The starting design is a 65-residue helical minibinder that lays its first helix across the surface of its target, a glutathione S-transferase from Basidiomycota.

Target sequence: MSSPSPKAIQFYTAGTPNGQKVSIFLEELKAAYGLEYGFQGLSFAKNEQKEPWFLEINPNGRIPAIVDHNRNDFKVFESAAILLYLAQHYDKERRFSFDPSSDEYNEALQWIFFAHGGIGPMQGQANHFYRYAPEKIPYGIKRYQDETRRLYSVLESRLTGREYLAGPGKGTYSIVDISTWPWVLWHPWAGIESIADEFPNLEKWLRRIQERPQVAAGLNVPTPYKPPKSKEEEEEAATAGRAWIMGGGDKKD

Starting binder: SADVDFDDLDDFGAMIAFREAMERLNAPDADEISPEERARLERIVDQAAAFFGMTKDELADFMRR

Predicted starting complex, target first:
């Protein structure tokens, strides 16, 4: 489309796993149906997510959020609600979703809420204690890393004999996978350095989905994706820097 | 402009705010930053030192790699 409609979907986001759920699905819908969308990355350094205009879209002041100009400027916030909304109105052939009257739809909801209420919040707390907390608290780190690993084990079991989390047989790539995949992608940020040995089905699922062009495109919204460094990679650099500082100060006297 | 409340940011907001501040401070036109805005950006960087568990010098060395 060379000239976007003034009634396009407008998407407010940042490079977080929750934002990535929505950008990935918008790219899938664009490829499948020609759905056009605009986007704006919000600056956290400028507190843009707390500005009055954005609080009118999401009173919780967080990304992602959308405004659907095709549907009377209808506003949606919460990443899972956005995925369900977009599937309802823009996935008419059910390429990435299930018939609302089906058991498959109700099973999909269970896994969407599993990711939205479990994996995201618990892995987010693991990120906080492992990387963000100003004091290292070993109990907090262990508690939330262990819960994140436990939740990954539930996904691992679900993926036994399956390619995707939802749908009959080996599964159908759907908003269930899209709702979950960005958080699993970011496993190194939480200090879960590798999943291949402990969670081999989850690793295969992660790489399978990563191969999709639309996933790559969605990761680059609003700005080019930068993979998280493992803490070991960061600690190796920090240890080299600390050793240089300690050796330089002590040895060069 | 208000300071960033790192406790109010979501899981990745701290990382993004830090990268934004560093990119601005290292931009080719960084000498055009007002003293007030530079001080604000430097406070974001100071908060991020706790984020990585590093001193400012360690963080600067880490970021150069």
């Amino acid at each position: 489309m060379s000239s976007p409609s003034p009634k396009a979907i407008q998407f407010y986001t940042a490079g977080t796993p929750n934002g990535q759920k929505v950008s990935i699905f918008l790219e899938e819908l664009k490829a499948a149906y020609g759905l056009e969308y605009g986007f704006q990355g919000l600056s956290f350094a400028k507190n843009e997510q707390k500005e009055p205009w954005f609080l009118e879209i999401n009173p919780n002041g967080r990304i992602p959020a959308i405004v659907d100009h095709n549907r009377n400027d209808f506003k949606v916030f919460e990443s899972a609600a956005i995925l369900l909304y977009l599937a309802q109105h823009y996935d008419k052939e059910r390429r990435f979703s299930f018939d609302p009257s089906s058991d498959e739809y109700n099973e999909a909801l269970q896994w969407i809420f599993f990711a939205h209420g479990g994996i995201g919040p618990m892995q987010g707390q693991a990120n906080h204690f492992y990387r963000y907390a100003p004091e290292k608290i070993p109990y907090g780190i262990k508690r939330y890393q262990d819960e994140t690993r436990r939740l990954y084990s539930v996904l691992e079991s679900r993926l036994t004999g399956r390619e995707y989390l939802a749908g009959p047989g080996k599964g159908t790539y759907s908003i269930v996978d899209i709702s979950t995949w960005p958080w699993v992608l970011w496993h190194p940020w939480a200090g879960i350095e590798s999943i291949a040995d402990e969670f081999p089905n989850l690793e295969k699922w992660l790489r399978r989905i990563q191969e999709r062009p639309q996933v790559a495109a969605g990761l680059n919204v609003p700005t080019p994706y930068k993979p998280p460094k493992s803490k070991e990679e960061e600690e190796e650099a920090a240890t080299a820097g600390r050793a240089w500082i300690m050796g330089g100060g002590d040895k060069k006297d | 402009s208000a300071d960033v409340d790192f406790d109010d940011l979501d899981d990745f907001g701290a990382m993004i705010a830090f990268r934004e501040a560093m990119e601005r401070l290292n931009a080719p036109d960084a000498d055009e930053i007002s003293p007030e805005e530079r001080a604000r950006l430097e406070r974001i960087v100071d908060q991020a030192a706790a984020f990585f568990g590093m001193t400012k010098d360690e963080l600067a060395d880490f970021m150069r790699r």

On that helix, the binder's Phe12 sits among the target's Thr16, Pro17, Trp183, Trp186 and Trp189. Farther along, its Ile16 and Ala17 rest against target Phe44, and its Glu20 hydrogen-bonds to target Ser43 and the backbone of Phe44 and Ala45. The binder's N-terminal loop reaches target Asn47, Lys50 and Arg62, while its second helix touches target Ala45 and Tyr132. All structures and effects on binding described here are computed predictions, not laboratory measurements.

The first round changes isoleucine 16 to lysine and arginine 65 to aspartate. Ile16 lies against target Phe44, while Arg65, the binder's last residue, has no stable partner. The pair is likely a setback for binding, and the starting design remains the current lead. The model cannot place the variant reliably. A charge beside an aromatic ring is a plausible cause, but the two mutations cannot be separated.

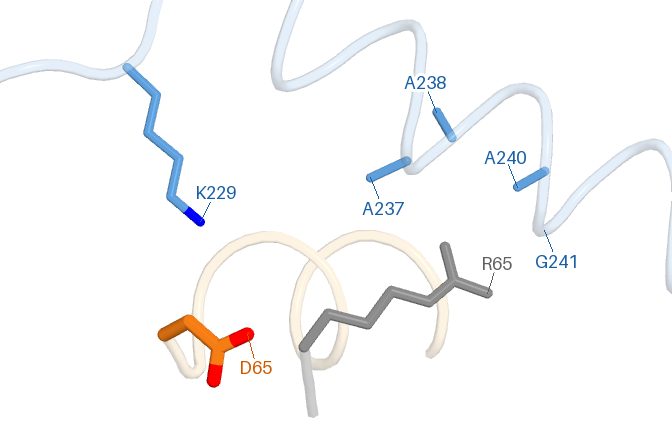
Arginine 65 to aspartate, overlaid on the earlier pose near target Lys229 and Ala237, with the old side chain gray, the new one orange and target residues blue. In every panel, a dashed line is a polar contact in that particular model; a bond that most other predictions lack is treated as absent in the text.

Next comes glycine 13 to glutamate, in the first helix, where the glycine only grazes target Phe44. The glutamate form is predicted to perform far better than the current lead and replaces it. Glu13 lies against Phe44 and forms a salt bridge with target Arg62. It probably fills a gap and pairs a charge at once, and glutamate also suits a helix better than glycine.

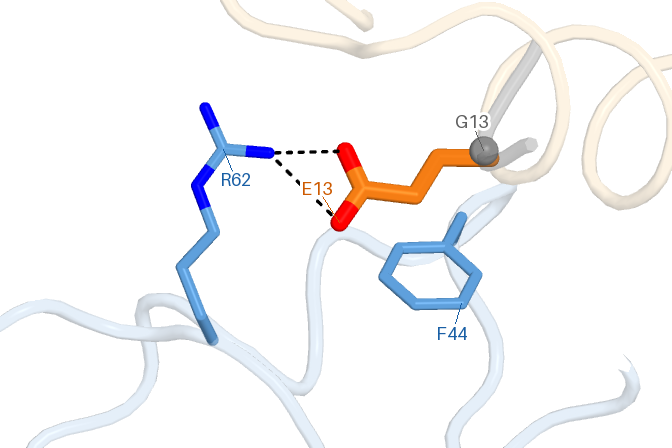
Glycine 13 to glutamate, with target Phe44 and Arg62.

The binder is then changed by glutamate 13 to tyrosine, replacing the side chain that meets target Phe44 and Arg62. What follows for predicted binding is severe impairment. The tyrosine touches Phe44, Gln49 and Arg62 and hydrogen-bonds to the backbone of target Ile63, but it cannot form a salt bridge, and the one between binder Asp8 and target Lys50 disappears too. Charge pairing seems to matter more here than extra surface.

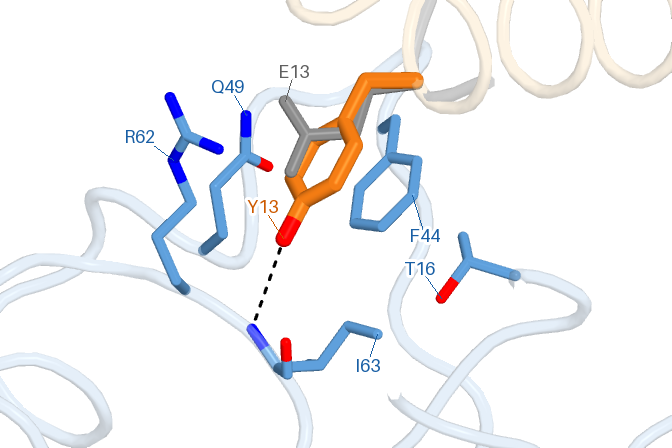
Glutamate 13 to tyrosine, with target Phe44, Gln49, Arg62 and Ile63.

The fourth round combines glutamate 13 to tyrosine with glutamate 20 to valine. The former glutamate pairs with target Arg62, and the latter grips the target loop from Ser43 to Ala45. With both mutations, the modelled association deteriorates sharply. No dependable placement emerges. Valine cannot make Glu20's hydrogen bonds, but the tyrosine fares badly alone, so valine's share is unknown.

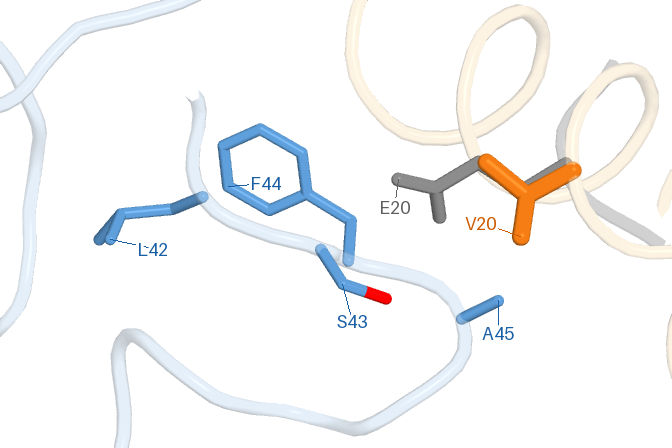
Glutamate 20 to valine, overlaid on the earlier pose beside target Ser43, Phe44 and Ala45.

Arginine 65 to serine returns to the binder's C-terminus, which in the current lead leans on target Ala237. This mutation is expected to make the binder far superior to the current lead, and it is carried forward. Ser65 hydrogen-bonds to target Lys229, and binder Phe52 gains contact with target Arg131. A small, neutral, polar residue may settle beside the lysine more easily than a long, positive one.

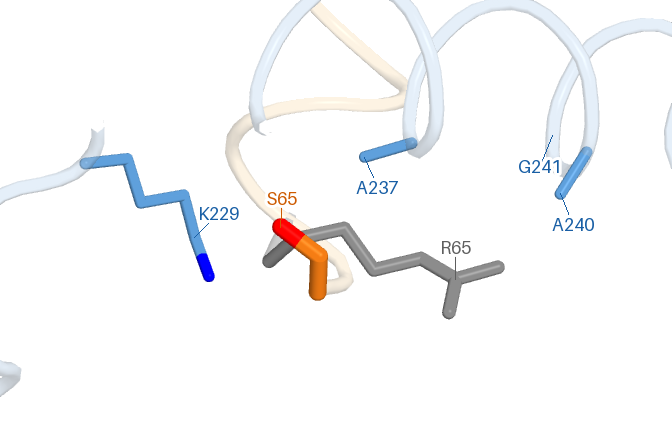
Arginine 65 to serine, with target Lys229 and Ala237.

Glutamate 13 to glycine takes away the side chain lying against target Phe44 and Arg62. It is likely a major setback for binding. The glycine hardly reaches Phe44, the salt bridge is gone, and binder Asp11 loses a hydrogen bond to target Trp189. The serine at the terminus apparently cannot make up for the glutamate.

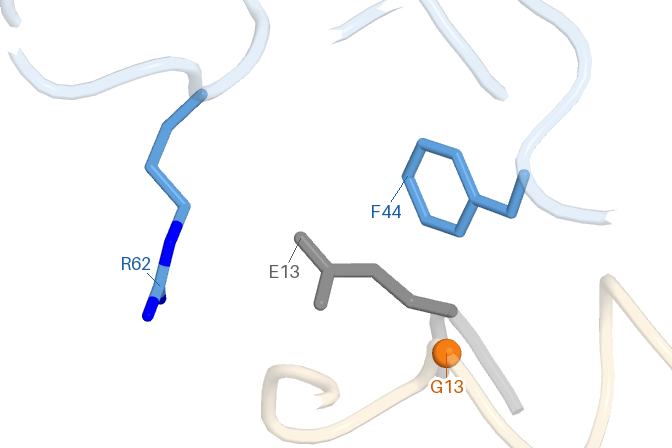
Glutamate 13 to glycine, with target Phe44 and Arg62.

Round seven takes phenylalanine 12 to tryptophan, in the pocket of target Thr16, Pro17, Trp183, Trp186 and Trp189. The tryptophan form is predicted to perform far worse than the current lead. It keeps the other pocket contacts but loses Trp183, and the binder moves, pulling its Phe51 off target Tyr132. The larger ring probably cannot seat as the phenyl ring does.

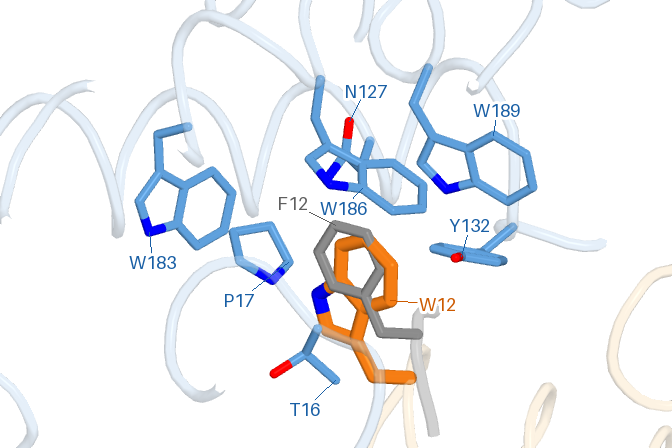
Phenylalanine 12 to tryptophan, with target Pro17, Trp183, Trp186 and Trp189.

Glutamate 20 to lysine reverses the charge on the residue that hydrogen-bonds to target Ser43 and the backbone of Phe44 and Ala45. The computed consequence for binding is heavy impairment. The model finds no convincing arrangement for the complex. Backbone amides and a serine hydroxyl make a natural site for a carboxylate, and lysine, a hydrogen-bond donor, presumably cannot stand in.

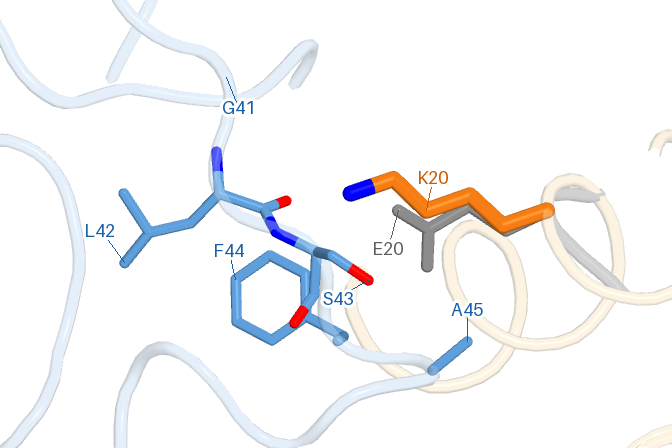
Glutamate 20 to lysine, overlaid on the earlier pose beside target Ser43, Phe44 and Ala45.

The ninth round pairs phenylalanine 52 to valine with aspartate 61 to glutamate. Phe52, in the second helix, touches target Arg131, Tyr132 and Trp189, while Asp61, in the third, has no lasting target contact. With these mutations the predicted association improves, and both enter the current lead. Val52 keeps only Trp189, and Glu61 has no steady partner either. The binder resettles, so that its Ala50 makes a backbone hydrogen bond with target Ala133 and touches Pro134, and its Ile16 reaches target Ala14. The smaller side chain may let the second helix approach, though neither mutation is tested alone.

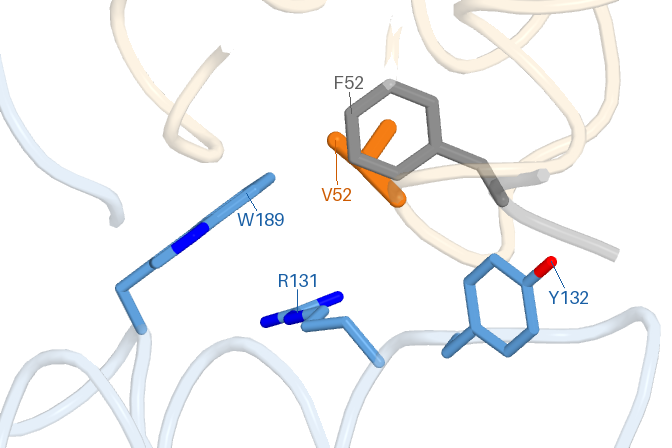
Phenylalanine 52 to valine, with target Arg131, Tyr132 and Trp189.

Phenylalanine 12 to leucine revisits the binder residue lodged between target Pro17 and the tryptophans. It is expected to leave the binder far inferior to the current lead. Leucine, too, misses Trp183, and as the binder moves, its Ala50 lets go of target Ala133 and Pro134. A hydrophobic side chain alone seems insufficient, and the pocket probably selects for shape.

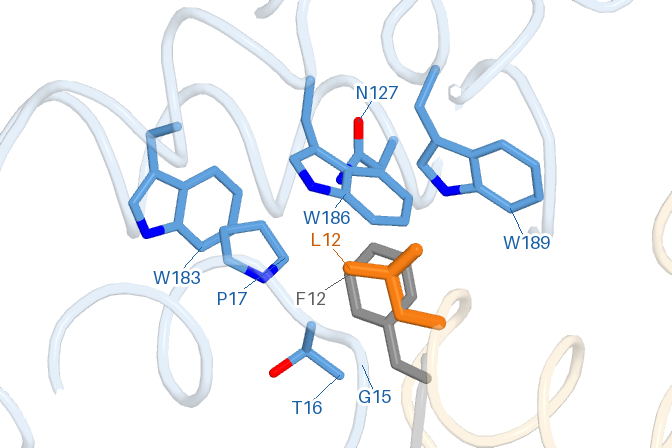
Phenylalanine 12 to leucine, with target Pro17, Trp183, Trp186 and Trp189.

Methionine 54 to glutamate alters the loop after the second helix, where the methionine rests on target Trp189. This is likely a large setback for binding. Glu54 touches target Lys231 instead, the binder repositions, and its Ala50 loses the bond to target Ala133. The indole of Trp189 presumably prefers a nonpolar neighbor, and a nearby lysine does not compensate.

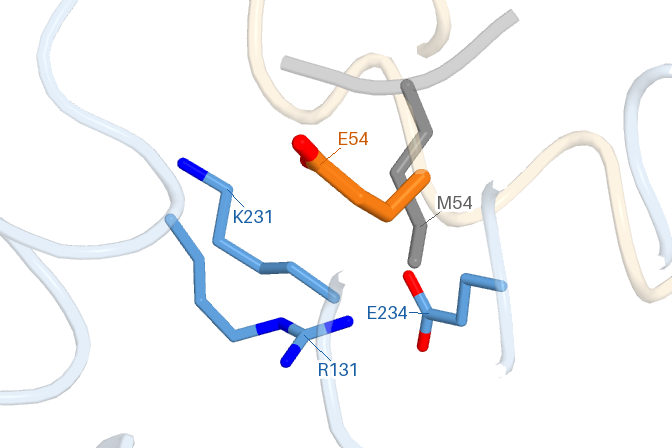
Methionine 54 to glutamate, with the old binder overlaid on the new pose near target Arg131, Lys231 and Glu234.

Isoleucine 16 to leucine moves a branch on the side chain that contacts target Ala14, Gly15 and Phe44. The leucine form is predicted to perform worse than the current lead. It touches the same residues, but binder Glu20, one turn along, loses its hydrogen bonds to the backbone of target Phe44 and Ala45. Isoleucine's shape may help hold the helix in register with that loop.

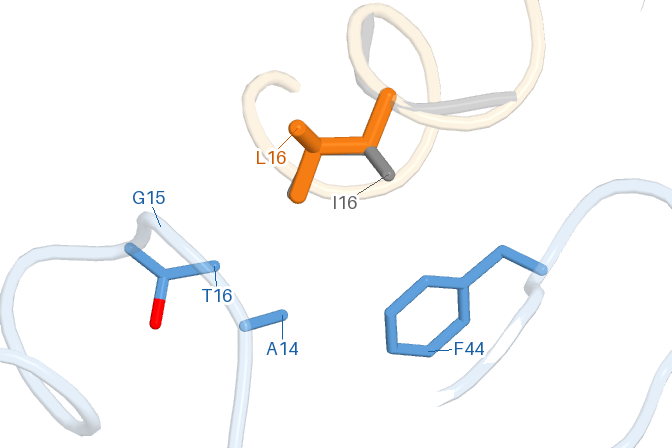
Isoleucine 16 to leucine, with the old binder overlaid on the new pose beside target Ala14, Gly15 and Phe44.

Glutamate 13 to glycine now comes up in the lead that carries Val52 and Glu61, where Glu13 still meets target Phe44 and Arg62. The predicted result is impairment, though less than before. Glycine again scarcely reaches the target, but binder Asp8 takes up a salt bridge with Arg62 and binder Leu9 moves against Phe44. These substitutes may cushion the loss.

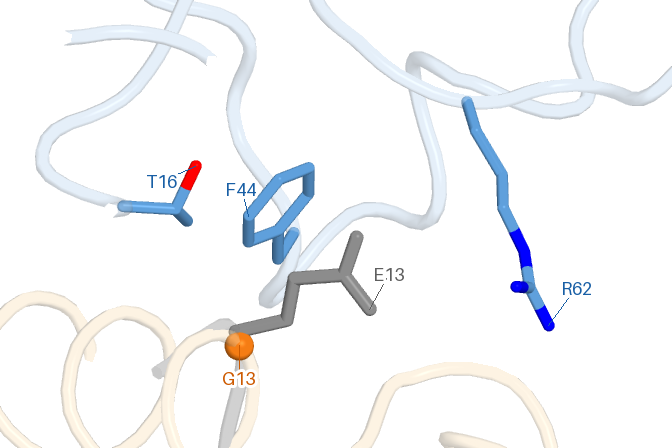
Glutamate 13 to glycine, with target Thr16, Phe44 and Arg62.

Round fourteen puts phenylalanine 12 to methionine in the tryptophan-lined target pocket. With methionine, the modelled association deteriorates greatly. Once again contact with Trp183 is lost, and the displaced binder gives up target Ala133 and Pro134. Larger, branched and flexible replacements all miss the same tryptophan, which suggests a close fit to the phenyl ring.

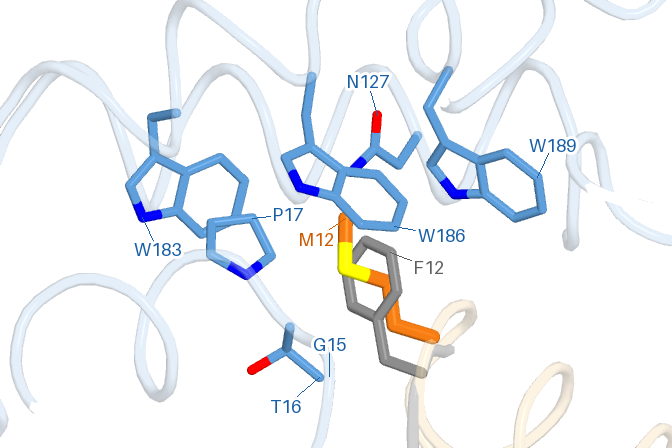
Phenylalanine 12 to methionine, with target Pro17, Trp183, Trp186 and Trp189.

Arginine 19 to methionine arrives together with phenylalanine 62 to tyrosine. Arg19, in the first helix, just brushes target Thr223 and Tyr225, while Phe62, in the third, lies against target Trp186, Trp189 and Pro228. The pair is expected to make the binder far inferior to the current lead. Met19 has no stable contact. Tyr62 keeps Trp189 but trades Trp186 and Pro228 for target Lys229, Glu234 and a backbone hydrogen bond with Lys226, and the binder moves. The hydroxyl may draw the ring toward polar partners, but either mutation could be responsible.

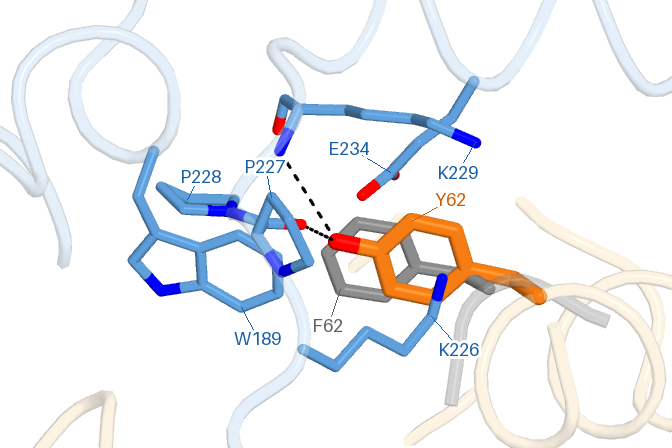
Phenylalanine 62 to tyrosine, with the old binder overlaid on the new pose near target Trp189, Lys226, Pro228, Lys229 and Glu234.

Arginine 19 to leucine changes only the residue that skims target Thr223 and Tyr225. It is likely a major setback for binding. Leu19 finds no steady partner, and the binder slides, losing contacts with target Ala14, Lys50 and Ala133. The arginine's own faint contacts do not explain so large an effect.

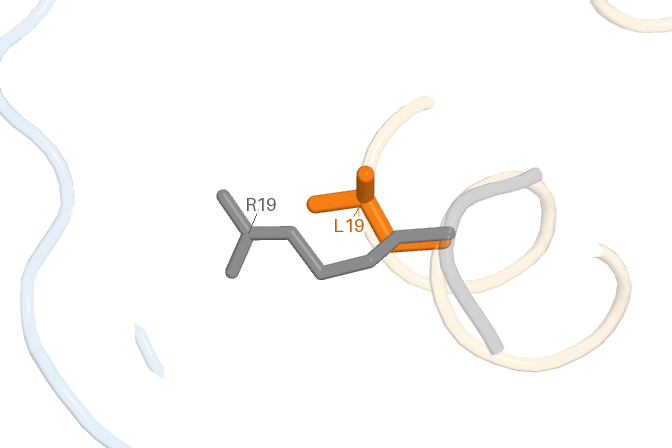
Arginine 19 to leucine, with the old binder overlaid on the new pose and no target residue close enough to draw.

Isoleucine 16 to arginine replaces the side chain nestled against target Ala14, Gly15 and Phe44. The arginine form is predicted to perform far worse than the current lead. As with the earlier variant carrying lysine here, the complex cannot be placed with confidence. This snug, nonpolar site probably has little tolerance for a long, charged side chain.

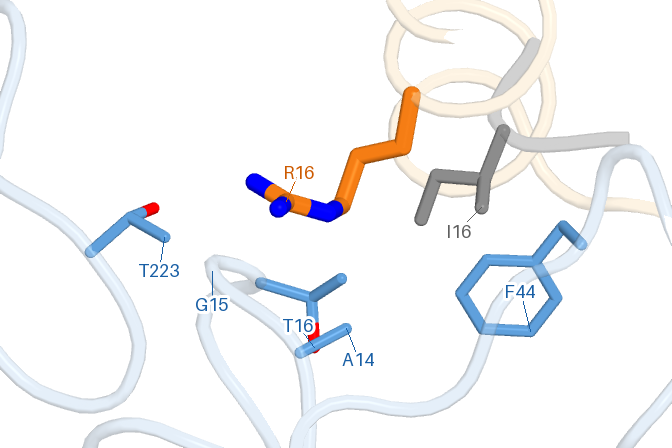
Isoleucine 16 to arginine, with target Ala14, Gly15 and Phe44.

The binder is also changed by aspartate 11 to leucine and arginine 19 to isoleucine. Asp11 touches target Asn127 and hydrogen-bonds to Trp189, while Arg19 lightly meets target Thr223 and Tyr225. Severe impairment of binding is the predicted result. Leu11 adds contact with target Arg131 and Tyr132 but cannot keep the hydrogen bond, Ile19 has no steady contact, and the binder slips off target Ala133. Since replacing Arg19 alone is already costly, the effect of Leu11 remains uncertain.

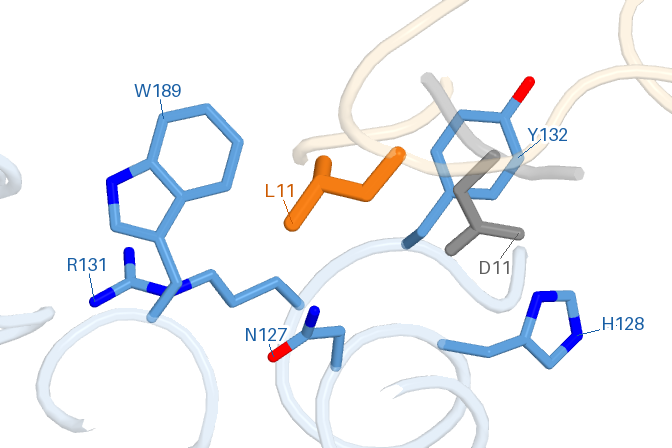
Aspartate 11 to leucine, with target Asn127, Arg131, Tyr132 and Trp189.

The best design overall is the one from round nine, carrying glycine 13 to glutamate, phenylalanine 52 to valine, aspartate 61 to glutamate and arginine 65 to serine. It is predicted to bind far better than the start, with a confidently modelled interface.

Final binder: SADVDFDDLDDFEAMIAFREAMERLNAPDADEISPEERARLERIVDQAAAFVGMTKDELAEFMRS

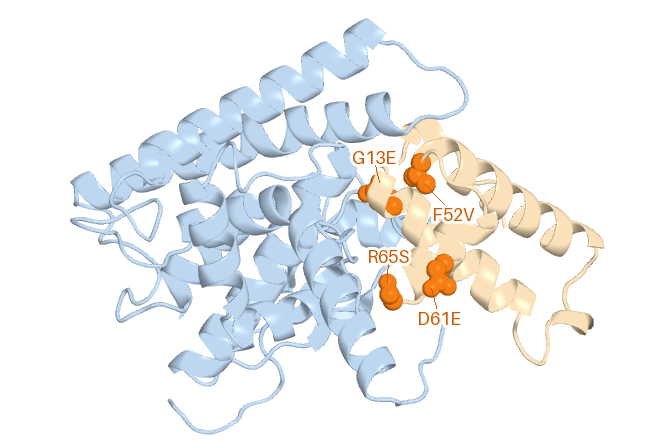
The whole final complex, with the target pale blue, the binder pale orange and the side chains that differ from the start as orange spheres.

The predictions favor a binder whose first helix carries the interface with closely fitted side chains. They favor phenylalanine at binder position 12, reaching target Trp183, and isoleucine at 16, against target Ala14, Gly15 and Phe44. Glutamate is preferred at 13, pairing with target Arg62, and at 20, accepting hydrogen bonds from the target's Ser43 to Ala45 loop.

Around target Trp189, the models prefer nonpolar methionine at binder position 54. Asp11 and Phe62 are reasonable to keep there, though each is changed only in combination, and the favored Val52 and Glu61 are likewise supported only as a pair. Serine is preferred to arginine at 65, although its bond to target Lys229 does not persist in the final model.

The predictions argue against resizing Phe12, placing glycine or tyrosine at 13, putting positive charge at 16 or 20, putting negative charge at 54, and making Arg19 hydrophobic, however peripheral it looks. On this target, new contacts tend not to help predicted binding when they come at the cost of a salt bridge or a well-seated nonpolar side chain.